Biochemist: A histidine on a helix, able both to hydrogen-bond and to offer a flat ring for packing, marks this site on 2-iminobutanoate/2-iminopropanoate deaminase from leotiomyceta. The binder is a nanobody, numbered sequentially rather than by an antibody scheme.

The target is: MPGKTPVNTNKAPKALPGIYNQAIVANGMVFCSGVVALDSDTMKIKEGDVKAHTHDIIQNLTVILEAAGTSLDNAVKVNVFLSDMNDFAAMNEVYMQYWGDIKPCRTCVSVKTLPYNTDVEIECTAVLP

The starting nanobody is: QVQLQESGGGLVQAGGSLRLSCTTSGRTSSIFAISWFRQAPGEEREFVGAIIWKDDYTYYADSVKGRFTISRDNAKNTFYLQMNSLKTEDTAVYYCAAKVKPSASNRPESFDYWGQGTQVTVSS

The two are predicted to dock like this:
């Protein structure tokens, strides 16, 4: 399709073949699929709590954004999905460590269930430099 | 100003183990993450693994995952890279690096302070 370029790097958990890409570049922007703390070797959620999972997710989003030609500092919108809003403070303790002076705008909601019955999923949208 | 000093490098046989140390000093309260990198002759510096200063969360490059472990001493000023099941391809100069700016990037350019390196040689 003209006007969009897929991003798939082997340095982050693979997207499901035939279903979606890790990210799409279009119109000077990068749109990332939601990421969960998936262990690519076992196809299970990594050990740890929501804090460990938030670290892992932001690390993988960074890898994907860098493969797309941008960086985490260029994120403009972040969506956070929690399976339990009681995890909001713990997620934020980790989340707040990763941003510079201009934070992206953010939505955070709780949902009934997440893929793999995990506790947190995060997606973001960034600009190209 | 953060100072980093690596130690513990040497010669080891394939399949063996070695532990590297990185001692931090100076304005360490500003550190976001400590990372290990390695560089073989003629190659770029390669990310090995990192530890987040605030909560000791660790993560590793795929090439060393399950074989290398990063830990921290009780005084919180010395970090270790425990290298097990060493392979000849692990031969490199190993660097400890610190980043003070919050960032999830593992590219060398995102790290503000570097040690001088310690040689690890794995013989077959």
């Amino acid at each position: 399709m003209p006007g969009k370029t897929p991003v798939n790097t082997n340095k982050a958990p693979k997207a499901l073949p035939g279903i979606y890409n890790q990210a799409i570049v279009a119109n000077g922007m990068v749109f990332c699929s939601g990421v969960v703390a998936l262990d690519s070797d076992t196809m299970k959620i990594k050990e740890g709590d929501v804090k460990a999972h938030t670290h892992d997710i932001i690390q993988n989003l960074t890898v994907i954004l860098e493969a797309a030609g941008t960086s985490l500092d260029n994120a403009v919108k972040v969506n956070v999905f929690l399976s339990d809003m009681n995890d909001f403070a713990a997620m934020n303790e980790v989340y707040m460590q990763y941003w510079g002076d201009i934070k992206p705008c953010r939505t955070c909601v709780s949902v009934k269930t997440l893929p793999y019955n995990t506790d947190v999923e995060i997606e973001c949208t960034a600009v190209l430099p | 100003q953060v100072q980093l000093q690596e130690s513990g490098g040497g010669l080891v046989q394939a399949g063996g183990s070695l532990r590297l140390s990185c001692t931090t000093s100076g304005r360490t309260s500003s550190i976001f993450a400590i990372s290990w990198f390695r560089q073989a002759p003629g190659e770029e510096r390669e990310f090995v693994g990192a530890i987040i200063w605030k909560d000791d969360y660790t993560y590793y490059a795929d090439s060393v995952k399950g074989r290398f472990t990063i830990s921290r001493d009780n005084a919180k000023n010395t970090f270790y890279l425990q290298m097990n099941s060493l392979k000849t391809e692990d031969t490199a100069v190993y660097y400890c690096a610190a980043k003070v700016k919050p960032s999830a990037s593992n590219r060398p350019e995102s790290f503000d302070y570097w040690g001088q390196g310690t040689q690890v040689t794995v013989s077959s």

How do they meet?

Structural biologist: All structures and effects here come from comparing computed models of the interface, not from measurement. In the binder's CDR2, Ile52, Asp55 and Tyr57 surround that histidine, target His55. CDR1 lies against target Gln97 and Tyr98, while CDR3 reaches from target Tyr98 to Glu66.

Biochemist: What happens with Asp55→Leu and Tyr57→Met in the binder?

Structural biologist: Predicted affinity falls steeply. Asp55 hydrogen-bonds to target His55, and Tyr57 rests on target Ala52, His55 and Asp56. Leucine cannot make that bond, which may matter, but the mutant has no reliable placement and the swaps cannot be separated.

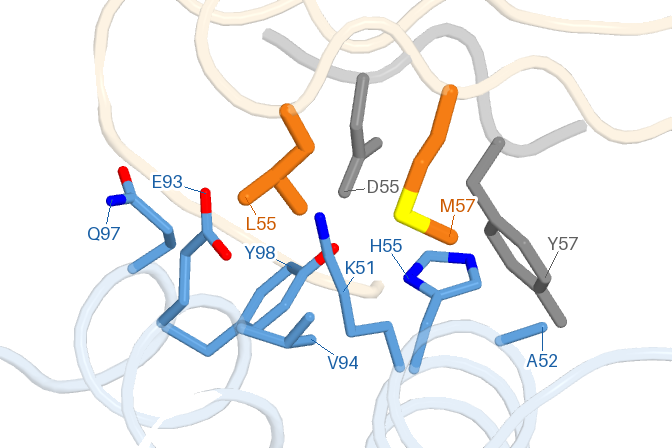
Asp55→Leu and Tyr57→Met, with old side chains gray, new ones orange, and target residues including Ala52, His55 and Gln97 blue. In every panel, a dashed line is a polar contact in that particular model; the description keeps to bonds found in a majority of the models.

Biochemist: And Ala104→Gly, in CDR3?

Structural biologist: The predicted effect is positive, making this mutant the incumbent, the design that further swaps build on. Alanine presses against target Ile58, Gln59, Thr62 and Tyr98, whereas glycine only grazes Gln59, Thr62, Leu72 and Tyr98. Losing the methyl may relieve crowding or let the backbone settle more comfortably.

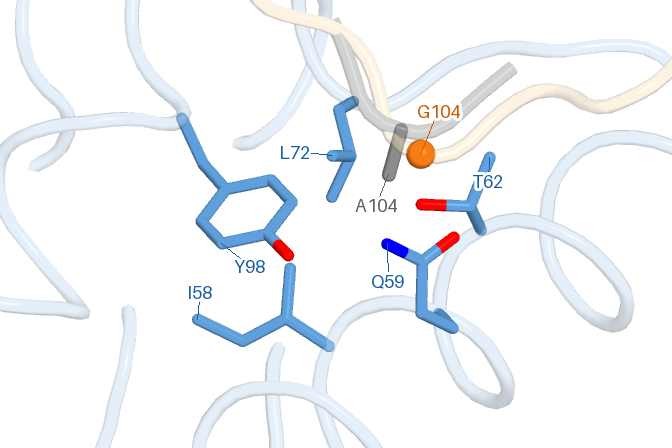
Ala104→Gly beside target Ile58, Gln59, Thr62, Leu72 and Tyr98.

Biochemist: What about Asp55→Glu, Ser103→Glu and Ser105→Glu?

Structural biologist: Predicted affinity falls a long way. In the incumbent, Asp55 hydrogen-bonds to target His55 and Gln97, Ser103 brushes target Tyr98, and Ser105 hydrogen-bonds to target Glu66. The new contacts are uncertain, though a carboxylate at 105 could repel Glu66.

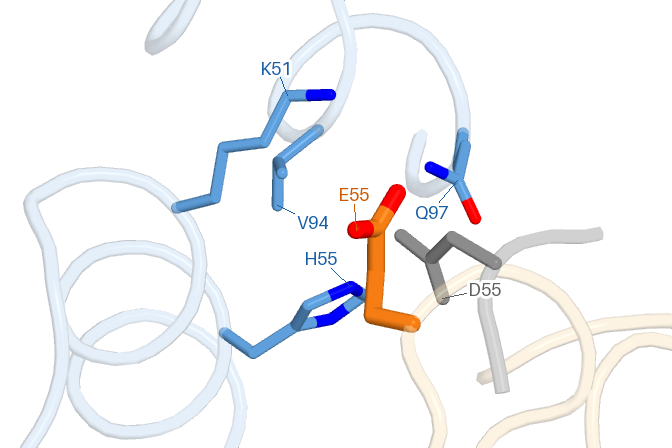
Asp55→Glu with target Lys51, His55, Val94 and Gln97.

Biochemist: How does Tyr59→Gln fare in CDR2?

Structural biologist: Its predicted effect is negative. The tyrosine lies against target Gln59 and hydrogen-bonds to it, while the replacement hardly reaches it. Binder Lys101 gains a salt bridge to target Asp73, and binder Pro102 a contact with target Gln97, but these apparently do not compensate.

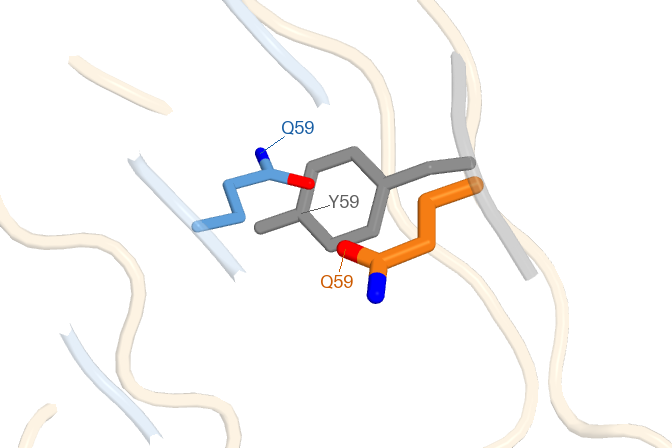
Binder Tyr59→Gln opposite target Gln59.

Biochemist: And Asp55→Glu alone?

Structural biologist: Predicted affinity falls. Glutamate keeps the hydrogen bonds to target His55 and Gln97 and adds contact with target Lys51 and Val94, while binder Tyr57 gains a bond to target Asp56. The contacts do not explain the loss. Perhaps the longer chain makes the same bonds only under strain.

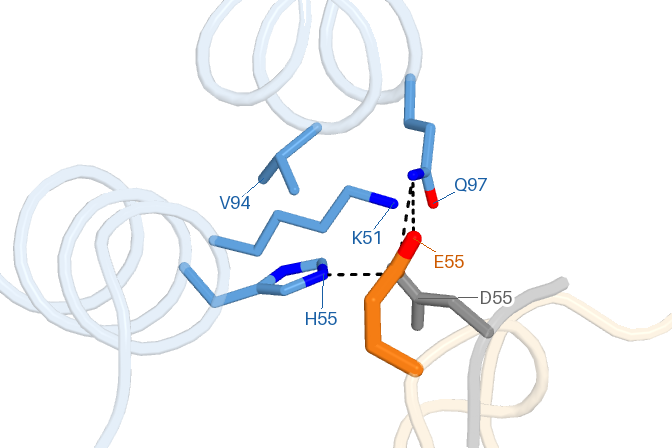
Asp55→Glu among target Lys51, His55, Val94 and Gln97.

Biochemist: What do Ile52→Phe and Gly104→Phe do?

Structural biologist: The predicted effect is strongly negative. Phe52 adds target Tyr98 to isoleucine's contact with His55, and Phe104 leans on target Gln59, Thr62 and Tyr98, which glycine only skims. However, binder Phe32 loses target Tyr98, and binder Lys54 and Asp55 lose their links to target Gln97. The added bulk may push these neighbours out of place.

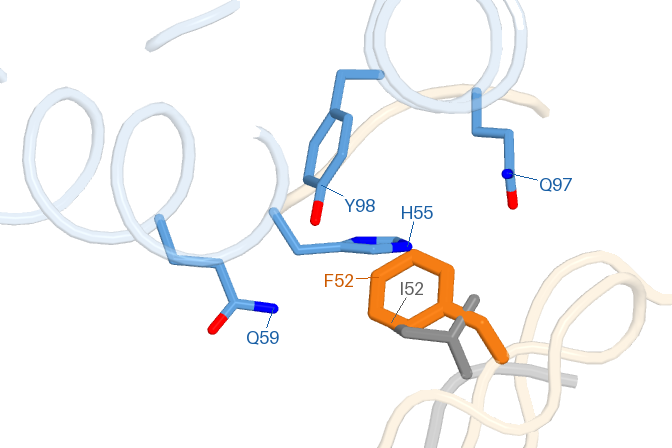
Ile52→Phe near target His55, Gln59, Gln97 and Tyr98.

Biochemist: How about Asp55→Thr, Tyr57→His and Ser105→Tyr?

Structural biologist: Predicted affinity falls sharply. The swaps alter the hydrogen-bond partners of target His55, Gln97 and Glu66, along with the ring covering target Ala52. The mutant cannot be positioned with confidence, so what survives is unknown.

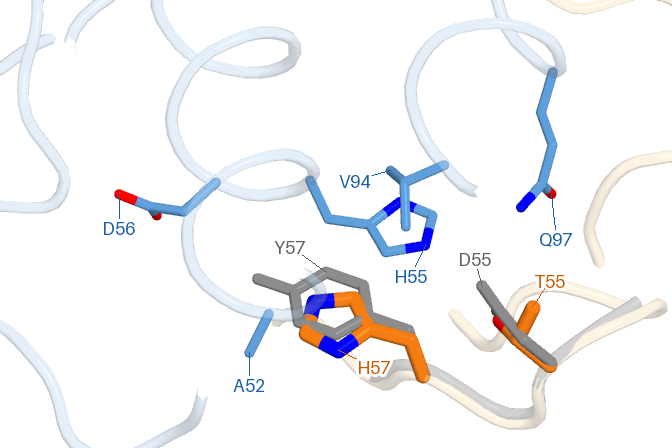
Tyr57→His and Asp55→Thr, overlaid on the earlier design's pose, near target Ala52, His55, Asp56 and Gln97.

Biochemist: And Phe32→Met, Lys54→Arg and Ser110→Tyr?

Structural biologist: Predicted affinity rises, and all three join the incumbent. In CDR1, Met32 keeps phenylalanine's contact with target Tyr98 but not Gln97. Arg54 lies against target Gln97, as lysine does. In CDR3, Tyr110 lightly meets target Glu66 and Ser71, where serine has no steady partner, and Pro102 gains target Trp99. A flexible methionine or a farther-reaching tyrosine might improve the fit, but no swap can be credited alone.

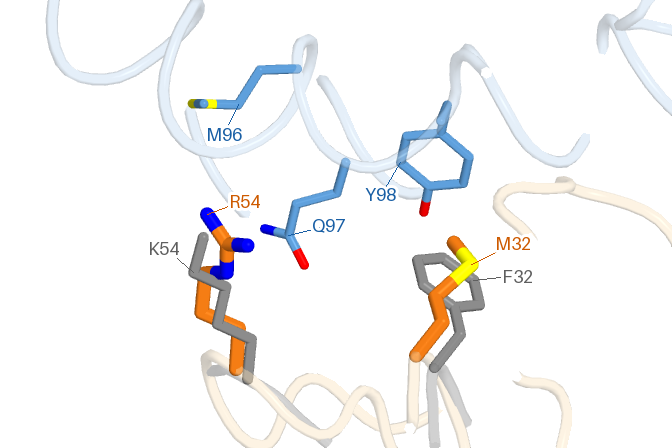
Phe32→Met and Lys54→Arg beside target Met96, Gln97 and Tyr98.

Biochemist: What comes of Tyr57→Leu with Ser103→Leu?

Structural biologist: The predicted effect is about neutral, so the incumbent stays. Leu57 covers target Ala52 and His55 as tyrosine does, suggesting that nonpolar surface is what counts there. Where serine only brushes target Tyr98, Leu103 nestles against it and Gln97, with a backbone-to-backbone hydrogen bond to the latter. Binder Met32 shifts from target Tyr98 to Gln97, and Asp55 gains a salt bridge to target Lys51 but loses its packing against His55. Gains and losses may cancel.

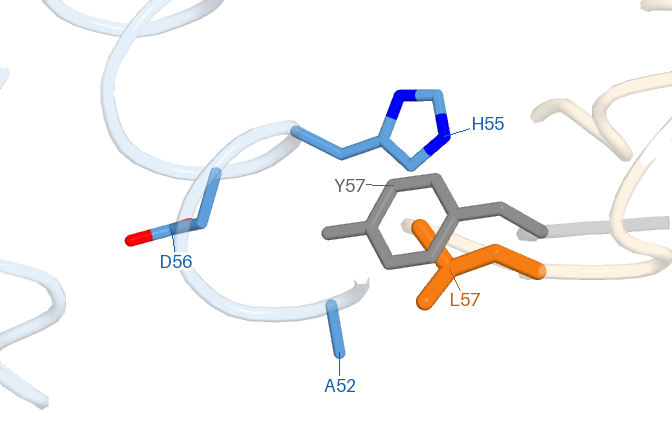
Tyr57→Leu next to target Ala52, His55 and Asp56.

Biochemist: What about Met32→Phe, Ile52→Leu and Gly104→Ala?

Structural biologist: There is a large fall in predicted affinity. Phe32 adds target Gln97 to Tyr98, and Ala104 restores close contact with target Gln59, Thr62 and Tyr98. Leu52 only grazes target His55, on which isoleucine sits firmly. The isolated comparison at 104 already favors glycine, though the other swaps may share the cost.

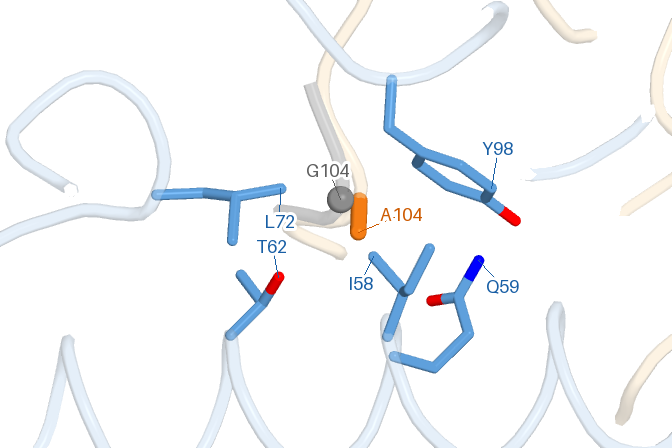
Gly104→Ala with target Ile58, Gln59, Thr62, Leu72 and Tyr98.

Biochemist: And Pro102→Val, Ser103→Leu and Arg107→Tyr, all in CDR3?

Structural biologist: The predicted effect is heavily negative. Pro102 rests on target Tyr98 and Trp99, with Ser103 alongside, and Arg107 forms a salt bridge with target Glu66. No dependable arrangement emerges for the mutant. Losing proline's rigidity or arginine's charge could each contribute.

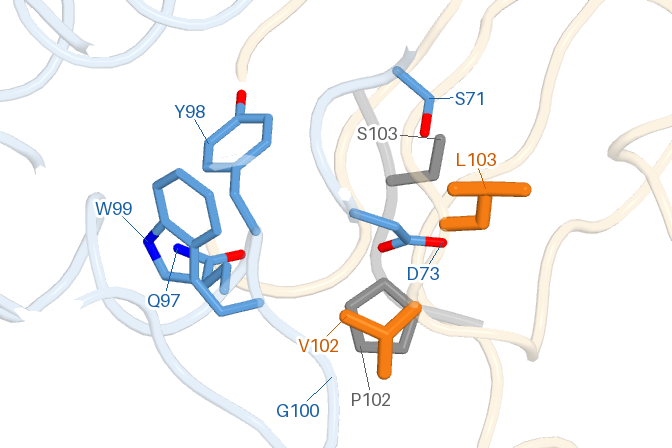
Pro102→Val and Ser103→Leu, overlaid on the earlier design's pose, near target Gln97, Tyr98 and Trp99.

Biochemist: How do Ile52→Leu and Arg107→Leu fare?

Structural biologist: Predicted affinity falls far below the incumbent's. Leu52 retains contact with target His55 this time, but Leu107 scarcely reaches target Glu66 and cannot form arginine's salt bridge. Binder Met32 also loses target Tyr98. The missing charge pair is a plausible cause, although it is not isolated.

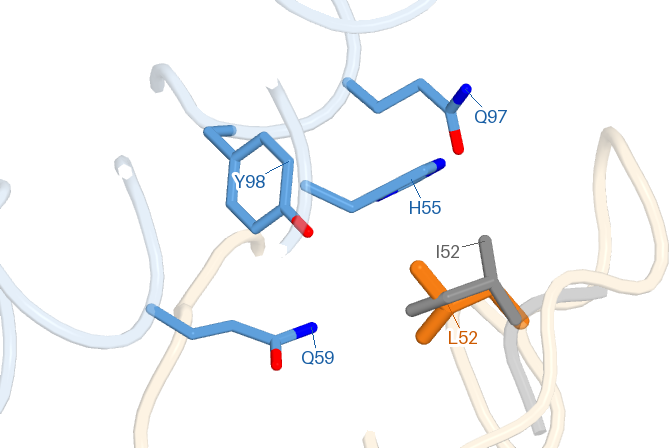
Ile52→Leu beside target His55, Gln59, Gln97 and Tyr98.

Biochemist: What happens with Ile52→Met and Tyr59→His?

Structural biologist: Together their predicted effect is positive, and both are carried forward. Met52 keeps the contact with target His55 and extends to Tyr98. His59 preserves tyrosine's hydrogen bond and packing with target Gln59. An unbranched chain may reach Tyr98 without crowding, and a polar ring may supply what glutamine lacks at 59, but their shares are unknown.

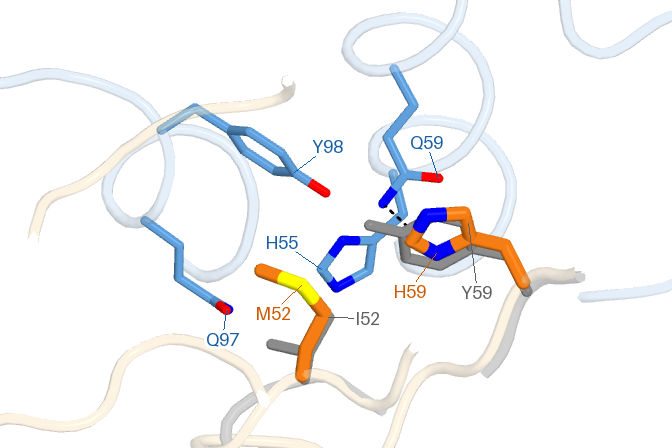
Ile52→Met and Tyr59→His with target His55, Gln59, Gln97 and Tyr98.

Biochemist: And Asp55→Gly, Tyr57→Trp and Ser103→Arg?

Structural biologist: Predicted affinity falls greatly. Glycine removes the side chain facing target His55 and Gln97, while larger residues replace those beside target Ala52 and Tyr98. Lost bonds and crowding are both possible, but the modelled complex is too uncertain to tell.

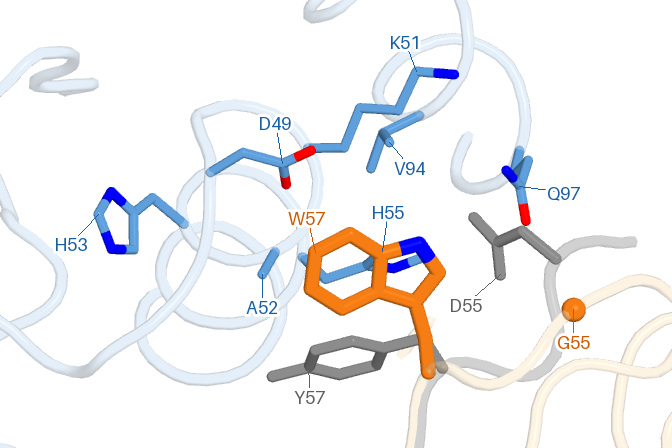
Tyr57→Trp and Asp55→Gly, overlaid on the earlier design's pose, near target Lys51, Ala52, His55 and Gln97.

Biochemist: What do Met32→Leu, Met52→Ser and Asp55→Tyr do?

Structural biologist: They have a large negative predicted effect. In this incumbent, Met32 touches target Gln97, Met52 spans target His55 and Tyr98, and Asp55 bonds to target His55 and Gln97. Serine might leave a gap and tyrosine might not fit, though there is no trustworthy geometry to check.

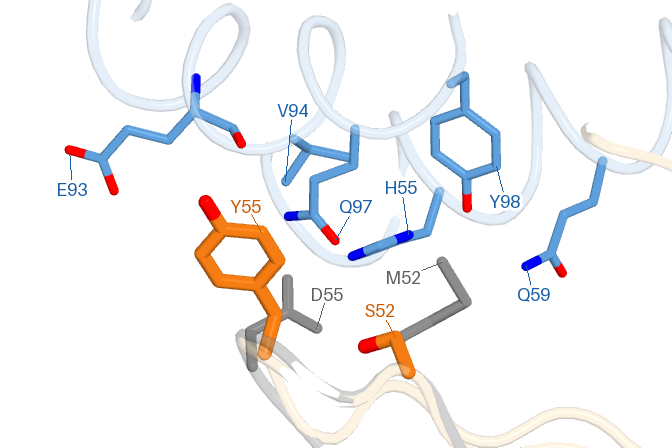
Asp55→Tyr and Met52→Ser, overlaid on the earlier design's pose, near target His55, Gln97 and Tyr98.

Biochemist: How about Asp55→His, Pro102→Tyr and Tyr110→Asn?

Structural biologist: Predicted affinity falls steeply. The mutant gives up the aspartate at target His55 and Gln97, the proline against target Tyr98 and Trp99, and the tyrosine skimming target Glu66 and Ser71. Its own contacts are unresolved, so the cause stays open.

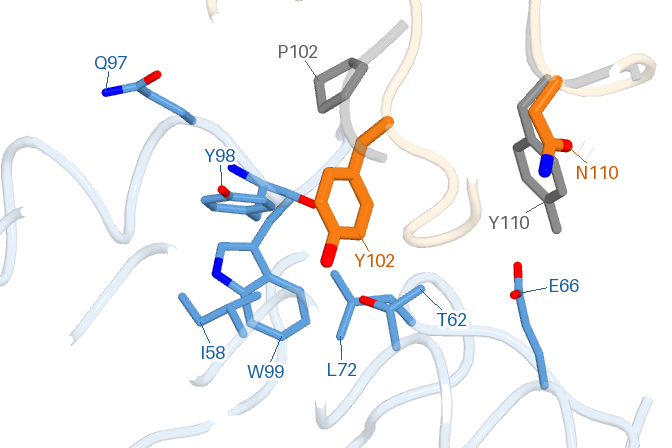
Pro102→Tyr and Tyr110→Asn, overlaid on the earlier design's pose, near target Glu66, Tyr98 and Trp99.

Biochemist: Which design comes out best overall?

Structural biologist: The one carrying Phe32→Met, Ile52→Met, Lys54→Arg, Tyr59→His, Ala104→Gly and Ser110→Tyr. Its predicted affinity is far above the starting design's, and its interface is modelled with confidence, although binder framework Lys65 sits near the like charge of target Lys46.

Its sequence is: QVQLQESGGGLVQAGGSLRLSCTTSGRTSSIMAISWFRQAPGEEREFVGAIMWRDDYTHYADSVKGRFTISRDNAKNTFYLQMNSLKTEDTAVYYCAAKVKPSGSNRPEYFDYWGQGTQVTVSS

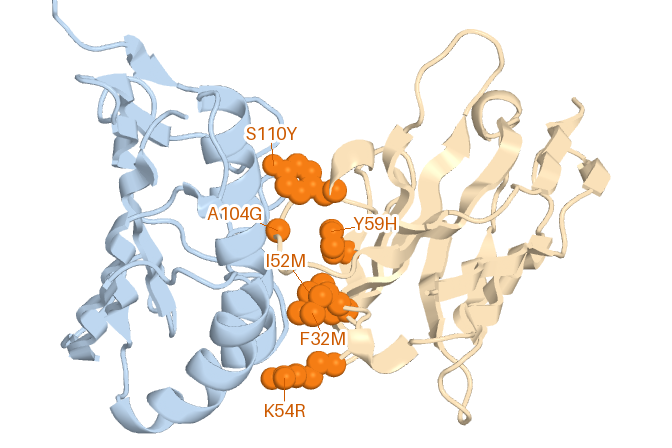
The whole final complex, with the target pale blue, the binder pale orange, and side chains that differ from the start as orange spheres.

Biochemist: So what does this target want from a binder?

Structural biologist: Around target His55, the predictions favor a short carboxylate at binder 55, a flexible nonpolar chain such as methionine at 52, and nonpolar cover at 57. They favor a hydrogen-bonding ring at binder 59 against target Gln59, and glycine at binder 104. Binder Met32, Arg54 and Pro102 cover the target from Gln97 to Trp99, while binder Ser105 and Arg107 give target Glu66 a hydroxyl and a positive charge.

Single swaps argue against glutamate at binder 55, glutamine at 59 and even a methyl at 104. Combined swaps warn, less specifically, against other replacements for Asp55 and against losing Pro102 or Arg107. Added contact is no guarantee of higher predicted affinity, so the predictions favor keeping the polar pairings and leaving room beside target Thr62 and Tyr98.